Interviewer: The target is a RidA family protein from Alphaproteobacteria.

Target sequence: MVIPTDRAQAAYDQIHYAPARRAGDYLYISGVIAGPRAGEGRDAAAFKDQARRAFRTIEATLKAEGLTFADVTMINSFHVWNGPGFTGSREEQFATFSAAKDEFMPAPHPAWTAVGTTGLLAPDGVVEIQMIAYAPKRGGRR

Starting minibinder sequence: MLEELIKRLKEAGVEYEERDDMLYIYFDDSPLDVSGPDILIIDKDESESEIKKLVKEAEKGIEEYEKRKNQ

Structure prediction before any mutation:
């Protein structure tokens, strides 16, 4: 169980989800939403920065378990193509997301499913990103 | 630089947590959201240039947070 902060512990206790959960040799990472904060733009350039921010959140979870994006074997991305958070085409959104992903995720590349959805829990959310990492125990306690 | 940011976060009333080498900054009013777009994380072990970029992003977030509170 990966619960790095007091806020994450409160969410685990009250709404019953964890940032990540280990099962066997795999780490299952809860979805992270990329989208605009108040005052941010909704074009491709703004979305790229918002995607980077989401990848940094996932990276913190990985680092808490001594992992990097090289350990990620599966990525699922759930895209709101035509929502209020993004003002471009589906093709532009996917290309922009892919470019941000390439900044963080090296070879060997993960399995990937990218699908559309009508909405995310964040009202202006653009994409929710879920990952599974290969995370064998490294010896010692945890 | 991060000490100055933390002072600014305290003054603005923005929730934050320090854990190991990570600074977690929460710009929303939902204390149970740990995965949404209003969360900014700064890894203290990042390069100085990356930290400067993230501090600038955090300062913008503080300004928007204060603007929202003044409505």
């Amino acid at each position: 169980m990966v619960i790095p902060t007091d806020r994450a512990q409160a969410a685990y206790d009250q709404i019953h989800y964890a940032p990540a959960r280990r099962a066997g040799d795999y780490l299952y990472i809860s979805g992270v939403i990329a989208g605009p904060r108040a005052g941010e733009g909704r074009d491709a350039a703004a979305f790229k920065d918002q995607a980077r921010r989401a990848f940094r959140t996932i990276e913190a979870t990985l680092k808490a378990e001594g992992l990097t994006f090289a350990d990620v074997t599966m990525i699922n991305s759930f895209h709101v193509w035509n929502g209020p958070g993004f003002t471009g085409s589906r093709e532009e959104q996917f290309a922009t997301f892919s470019a941000a992903k390439d900044e963080f995720m090296p070879a060997p590349h993960p399995a990937w499913t990218a699908v559309g959805t009508t909405g995310l829990l964040a009202p202006d959310g653009v994409v929710e990103i879920q990952m599974i990492a290969y995370a064998p125990k490294r010896g010692g306690r945890r | 630089m991060l000490e100055e940011l933390i002072k600014r976060l305290k003054e603005a009333g923005v929730e934050y947590e320090e854990r190991d080498d990570m600074l977690y900054i929460y710009f929303d009013d939902s204390p149970l959201d740990v995965s949404g777009p209003d969360i900014l994380i700064i890894d203290k072990d990042e390069s100085e240039s990356e930290i400067k970029k993230l501090v600038k992003e955090a300062e913008k977030g503080i300004e928007e947070y204060e603007k929202r509170k003044n409505q």

All structures and outcomes discussed here are computed predictions, not laboratory measurements.

What does E17Y do in the binder's first strand?

Designer: Predicted binding stays about the same, so the parent sequence is kept. Glu17 hydrogen-bonds to the backbone of target Asp6 and Arg7, but sits near Asp6's negative charge. Tyrosine gives up both the bonds and the repulsion while still resting against target Thr5 and Asp6, so the effects may cancel.

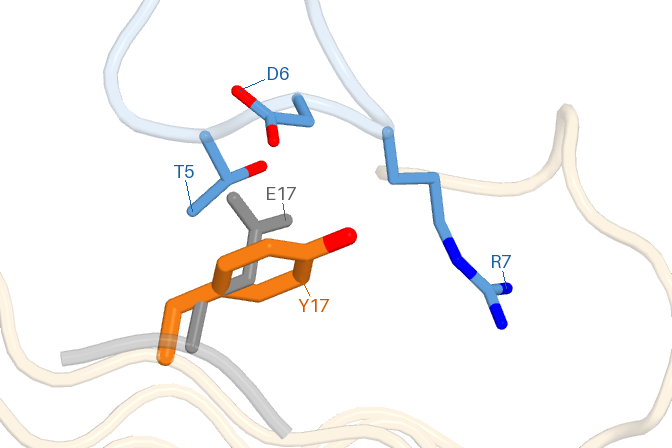
E17Y beside target Thr5, Asp6 and Arg7, with the old side chain gray, the new one orange and target residues blue. Throughout, dashed lines are the polar contacts of just the one model drawn; only those that persist from model to model count as bonds in the text.

Interviewer: How about L40R, in the third strand?

Designer: That variant is a poorer predicted binder. Leu40 lies against target Arg53. Arginine keeps that contact and adds a salt bridge to target Glu40, but it also places a positive charge beside Arg53, which may cost more than the bridge returns.

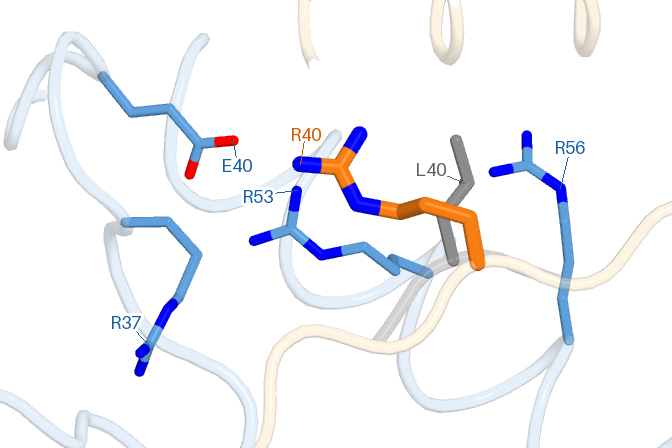
L40R with target Arg37, Glu40, Arg53 and Arg56.

Interviewer: And E57L, in the third helix?

Designer: It gives a predicted loss. Glu57 forms salt bridges with target Arg37, Arg53 and Arg56, although target Glu40 is nearby. The variant cannot be placed reliably on the target, so its contacts are unknown, but removing an acid from this basic patch is a plausible cause.

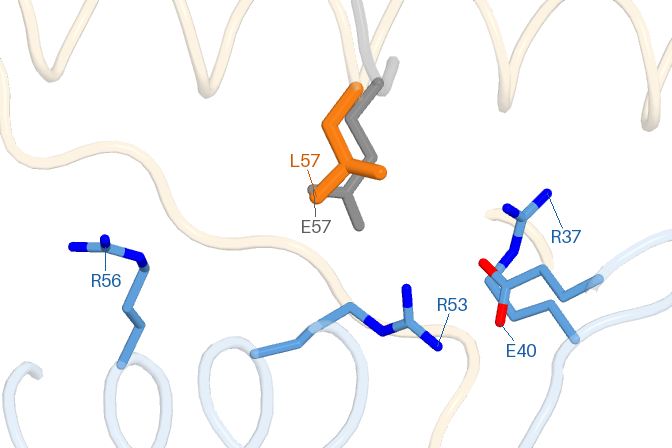
E57L with target Arg37, Glu40, Arg53 and Arg56.

Interviewer: What happens with L32Q, in the second helix?

Designer: The prediction hardly moves, and the mutation is not kept. Leu32 touches target Ala10, Gln14 and Ile15. Glutamine stays against Ile15 and hydrogen-bonds to Gln14, apparently an even trade of nonpolar contact for a polar one.

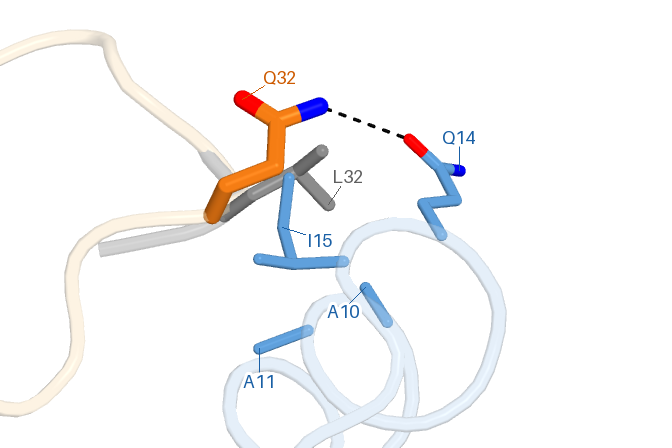
L32Q with target Ala10, Ala11, Gln14 and Ile15.

Interviewer: How does Y24W fare in the second strand?

Designer: It is level with the parent sequence in predicted binding, so tyrosine stays. Tyr24 rests on target Thr5, and the larger tryptophan also reaches target Pro4 and Ala60. Covering more surface brings no evident benefit here.

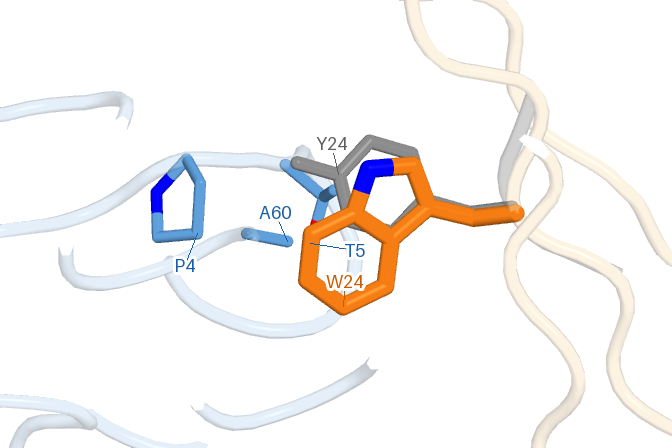
Y24W with target Pro4, Thr5 and Ala60.

Interviewer: What about Y26G, along the same strand?

Designer: The result is a poorer predicted binder. The Tyr26 ring lies against target Arg7, which glycine scarcely reaches. Binder Ile39 picks up contact with Arg7, but that seems not to replace the ring. Glycine may also make the strand less stable.

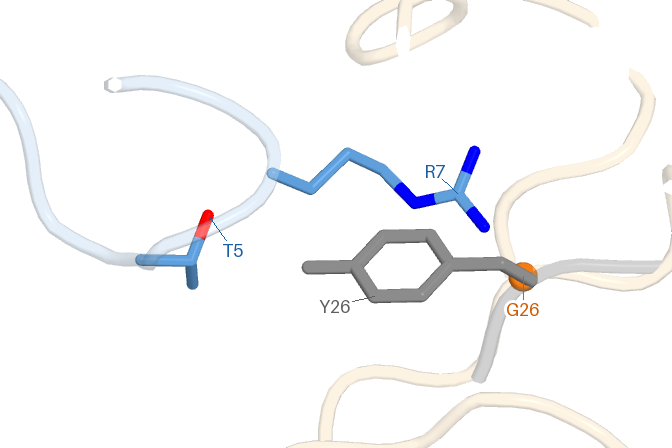
Y26G with target Thr5 and Arg7.

Interviewer: What does L40I do?

Designer: It brings a predicted loss. Isoleucine branches closer to the backbone than leucine and nearly loses contact with target Arg53. The salt bridge from binder Asp45 to target Lys63 also goes. Taken with L40R, this suggests that the position suits an uncharged side chain of leucine's shape.

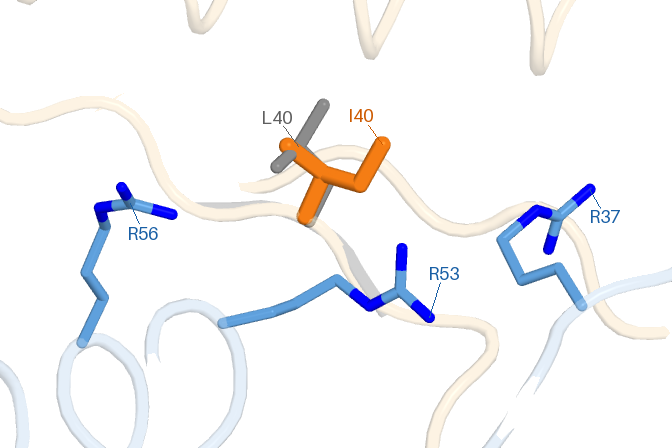
L40I with target Arg37, Arg53 and Arg56.

Interviewer: And D38L, in the loop before the third strand?

Designer: This variant is a poorer predicted binder. Both aspartate and leucine lie against target Arg37, so that contact alone does not explain it. An acid may simply suit the positive surroundings, or the shape of the loop, better than a hydrophobic group does.

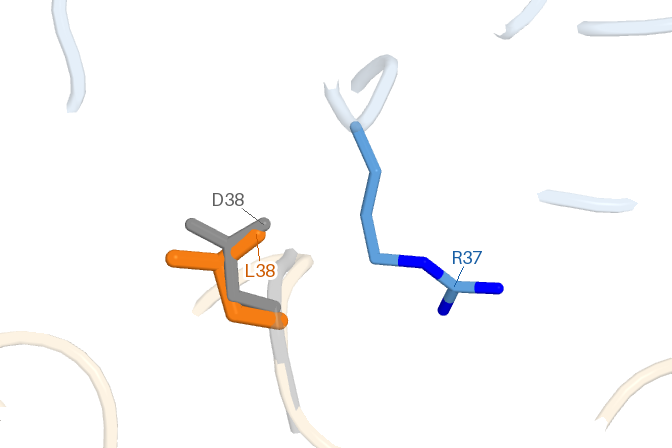
D38L with target Arg37.

Interviewer: What comes of E64N, in the third helix?

Designer: A predicted loss. Glu64 touches target Ala38, and the shorter asparagine hydrogen-bonds to that residue's backbone. Elsewhere, binder Ser35 leaves target Val32, and binder Asp33 loses its backbone hydrogen bond to target Arg7. The cause is unclear, but a new hydrogen bond does not guarantee a gain.

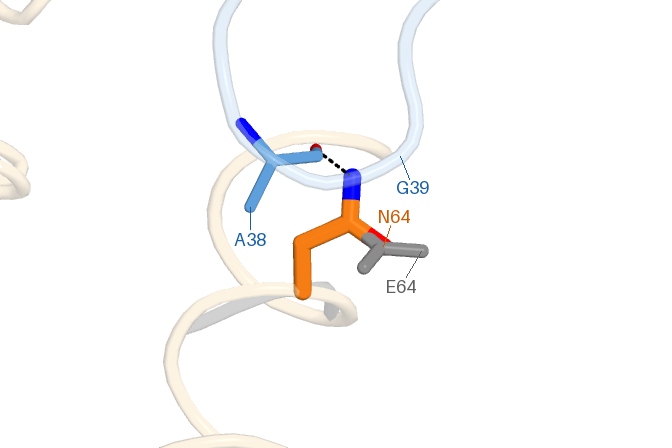
E64N with target Ala38 and Gly39.

Interviewer: How about P37H, in the loop after the second helix?

Designer: Histidine makes a poorer predicted binder. Pro37 fits against target Ile33, Gly35 and Ala122, and its backbone hydrogen-bonds to target Arg37 and Arg53. Histidine loses the Ala122 and Arg37 contacts, and binder Leu32 comes away from target Ala10 and Ile15. Proline's rigid ring probably helps hold the loop in a fitting shape.

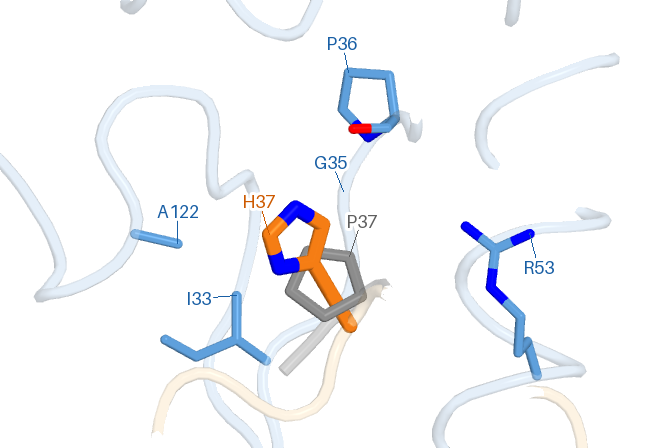
P37H with target Ile33, Gly35, Pro36, Arg53 and Ala122.

Interviewer: Back in the first strand, what does E17A do?

Designer: Predicted binding is essentially unchanged, and glutamate stays. Alanine keeps only the contact with target Thr5, while binder Arg19 shifts toward target Pro4 and loses its salt bridge to target Asp6. With tyrosine and alanine both tolerated, this position seems to matter little on balance.

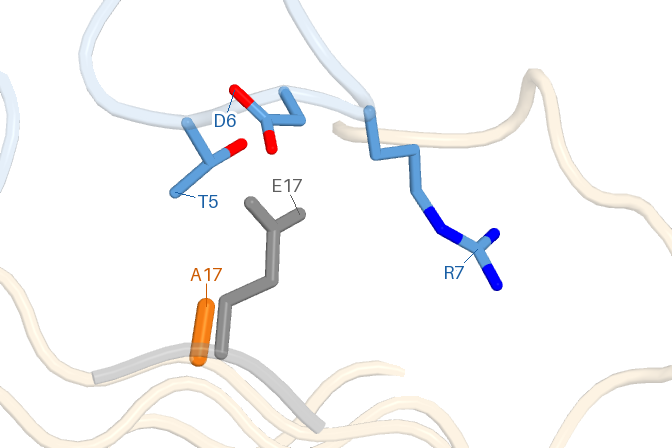
E17A with target Thr5, Asp6 and Arg7.

Interviewer: And L32M?

Designer: It is neither a predicted gain nor a loss, so the parent sequence is still the starting one. Methionine keeps leucine's contacts with target Ala10, Gln14 and Ile15 and adds Ala11. Since glutamine is tolerated too, this site appears to accept polar and nonpolar chains of similar size.

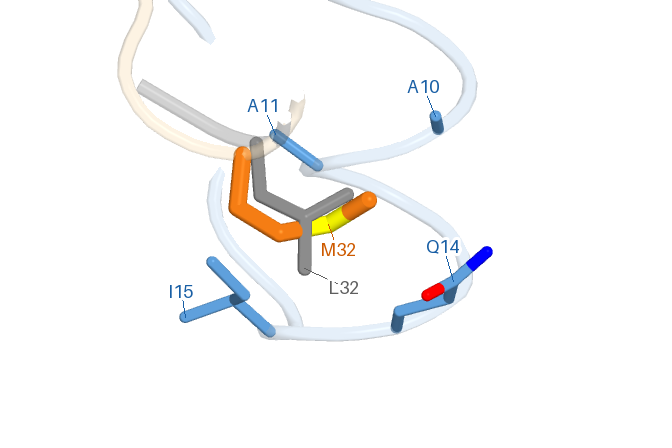
L32M with target Ala10, Ala11, Gln14 and Ile15.

Interviewer: What happens with I41V, in the third strand?

Designer: The variant is a better predicted binder and becomes the parent sequence. Ile41 touches target Thr57 and Ala60. The smaller valine keeps Thr57, while binder Tyr24 settles against Ala60. Trimming the side chain may let the strands sit more comfortably on the target helix. That is tentative, because the same Tyr24 contact also appears in variants that fare worse.

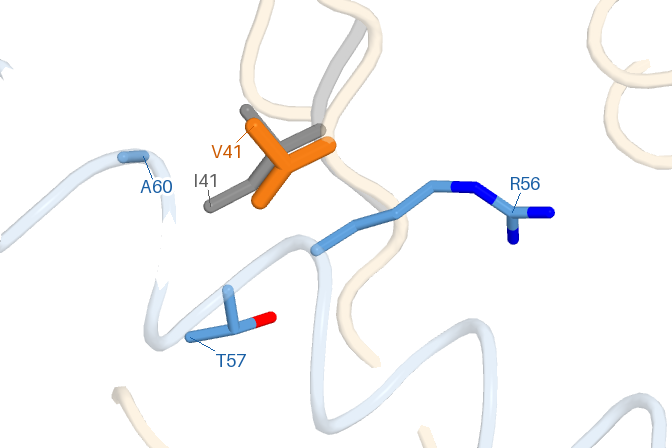
I41V with target Arg56, Thr57 and Ala60.

Interviewer: How does I39L fare, on the same strand?

Designer: It gives a predicted gain and joins Val41 in the parent sequence. Ile39 only grazes target Arg53 and Thr57, whereas leucine makes real contact with Thr57. Binder Tyr26 also gains a hydrogen bond to target Thr5, though binder Val34 leaves target Ala11 and Tyr17. Moving the branch point outward probably improves the fit to the helix.

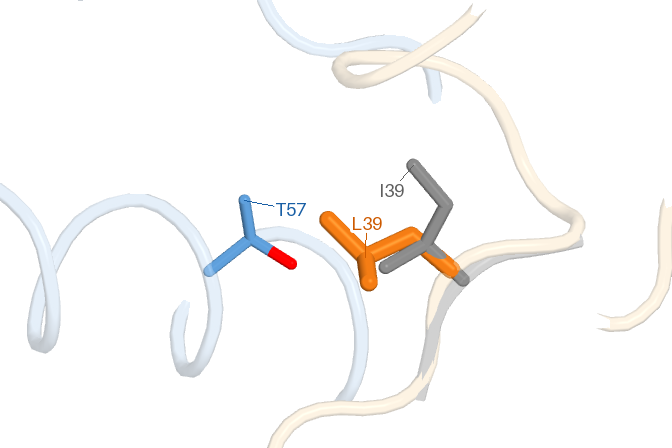
I39L with target Thr57.

Interviewer: What about K53Y, in the third helix?

Designer: That is a predicted loss. Binder Lys53 has no lasting contact with the target. Tyrosine hydrogen-bonds to target Asp49, but binder Glu57 loses its salt bridges to target Arg37 and Arg53. The new bond seems to come at the expense of more valuable charge pairing nearby.

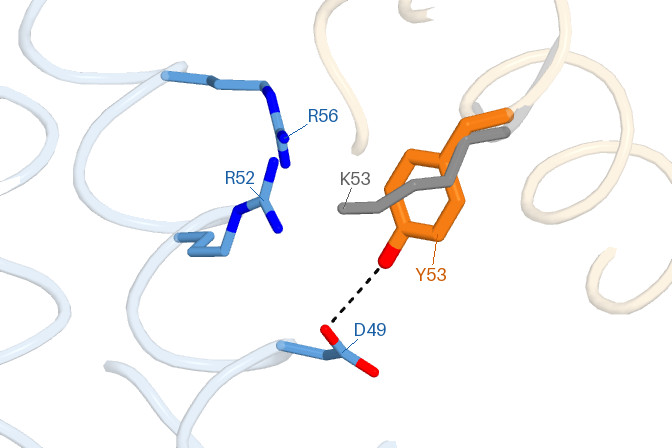
K53Y with target Asp49, Arg52 and Arg56.

Interviewer: And P31A, in the second helix?

Designer: Alanine yields a poorer predicted binder. In this parent sequence Pro31 only brushes target Arg7, as does alanine, so the contacts do not explain the result. Proline may help set the shape of the helix's beginning.

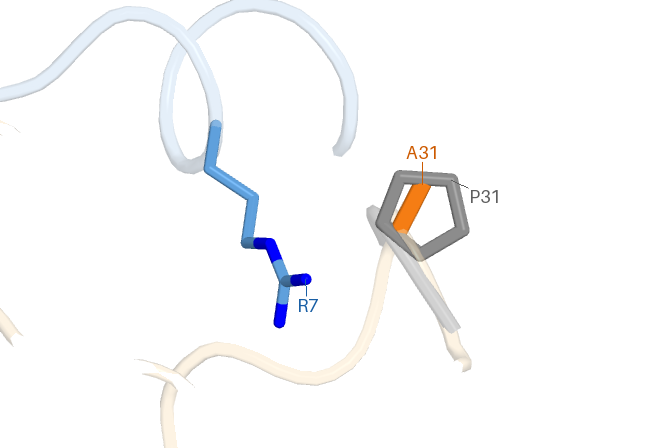
P31A with target Arg7.

Interviewer: What does E57L do in the current parent sequence?

Designer: It causes a large predicted loss. Leucine lies against target Arg53 but cannot replace glutamate's salt bridges to that residue and target Arg37. Binder Asp38 also leaves Arg37, and binder Glu64 leaves target Gly39. A loss in both backgrounds suggests that the negative charge is important.

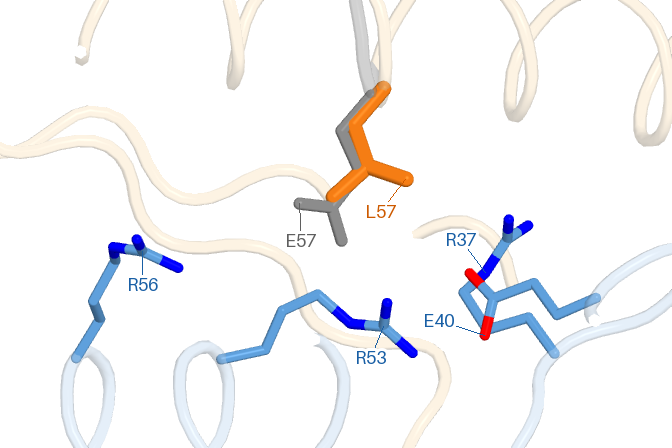
E57L with target Arg37, Glu40, Arg53 and Arg56.

Interviewer: How about M22E, in the second strand?

Designer: This one is a poorer predicted binder. Met22 lies across target Ala60 and Lys63. Glutamate hardly reaches either and forms no salt bridge with the lysine, while binder Tyr24 loses contact with Ala60. The spot appears to favor nonpolar packing despite the nearby positive charge.

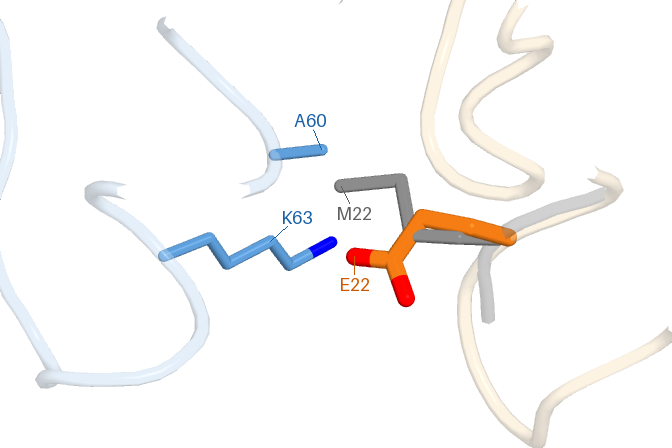
M22E with target Ala60 and Lys63.

Interviewer: What comes of D33S, in the second helix?

Designer: A predicted gain, and it is carried forward. Asp33 makes little contact with target Arg7, whereas serine hydrogen-bonds to it. Binder Pro31 now meets target Ala10, and binder Leu32 and Ser35 meet target Tyr17, although binder Pro37 leaves target Ala122. The small polar side chain may let this helix seat more closely.

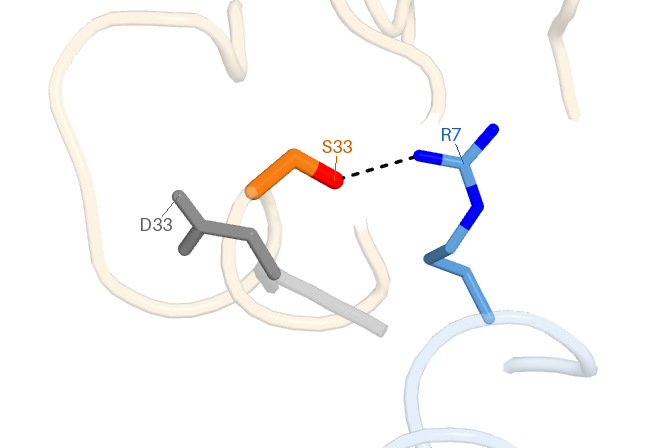
D33S with target Arg7.

Interviewer: Which design is best overall?

Designer: The one carrying D33S+I39L+I41V. It is a far better predicted binder than the starting design, and its interface is modelled with confidence.

Final sequence: MLEELIKRLKEAGVEYEERDDMLYIYFDDSPLSVSGPDLLVIDKDESESEIKKLVKEAEKGIEEYEKRKNQ

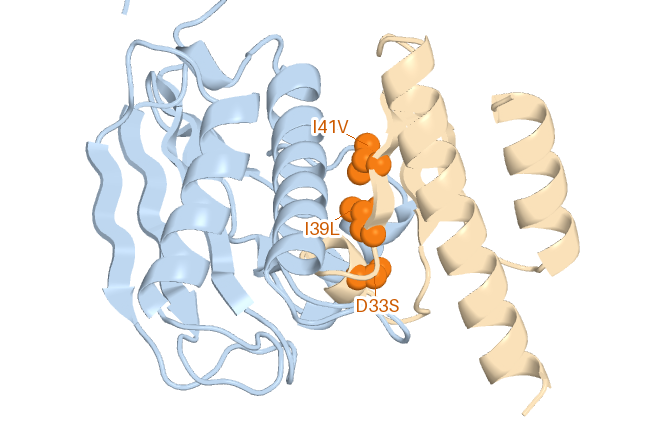
The final complex, with the target pale blue, the binder pale orange and the side chains changed by D33S+I39L+I41V as orange spheres.

Interviewer: So what does this target want from a binder?

Designer: The predictions favor closely fitted nonpolar side chains along the target helix bearing Arg53, Thr57, Ala60 and Lys63. On the binder, that means leucine at 39 and 40, valine at 41 and methionine at 22. Shape matters, since even swaps among leucine, isoleucine and valine change the outcome.

They also favor acids facing the target's basic residues, above all binder Glu57 against target Arg37 and Arg53. Binder Asp38 and Glu64 are preferred to the replacements tried. Binder Glu50 pairs with target Arg56, and binder Asp43 and Asp45 with target Lys63, though no variant tests them directly.

Around target Arg7, the predictions favor the binder's aromatic Tyr26 and small, polar Ser33, with prolines kept at binder positions 31 and 37. Binder positions 17, 24 and 32 tolerate the substitutions tried.

They argue against replacing binder Glu57 or Asp38 with leucine, putting arginine at 40 or glutamate at 22, removing the ring at 26, and adding a hydrogen bond at the cost of existing salt bridges.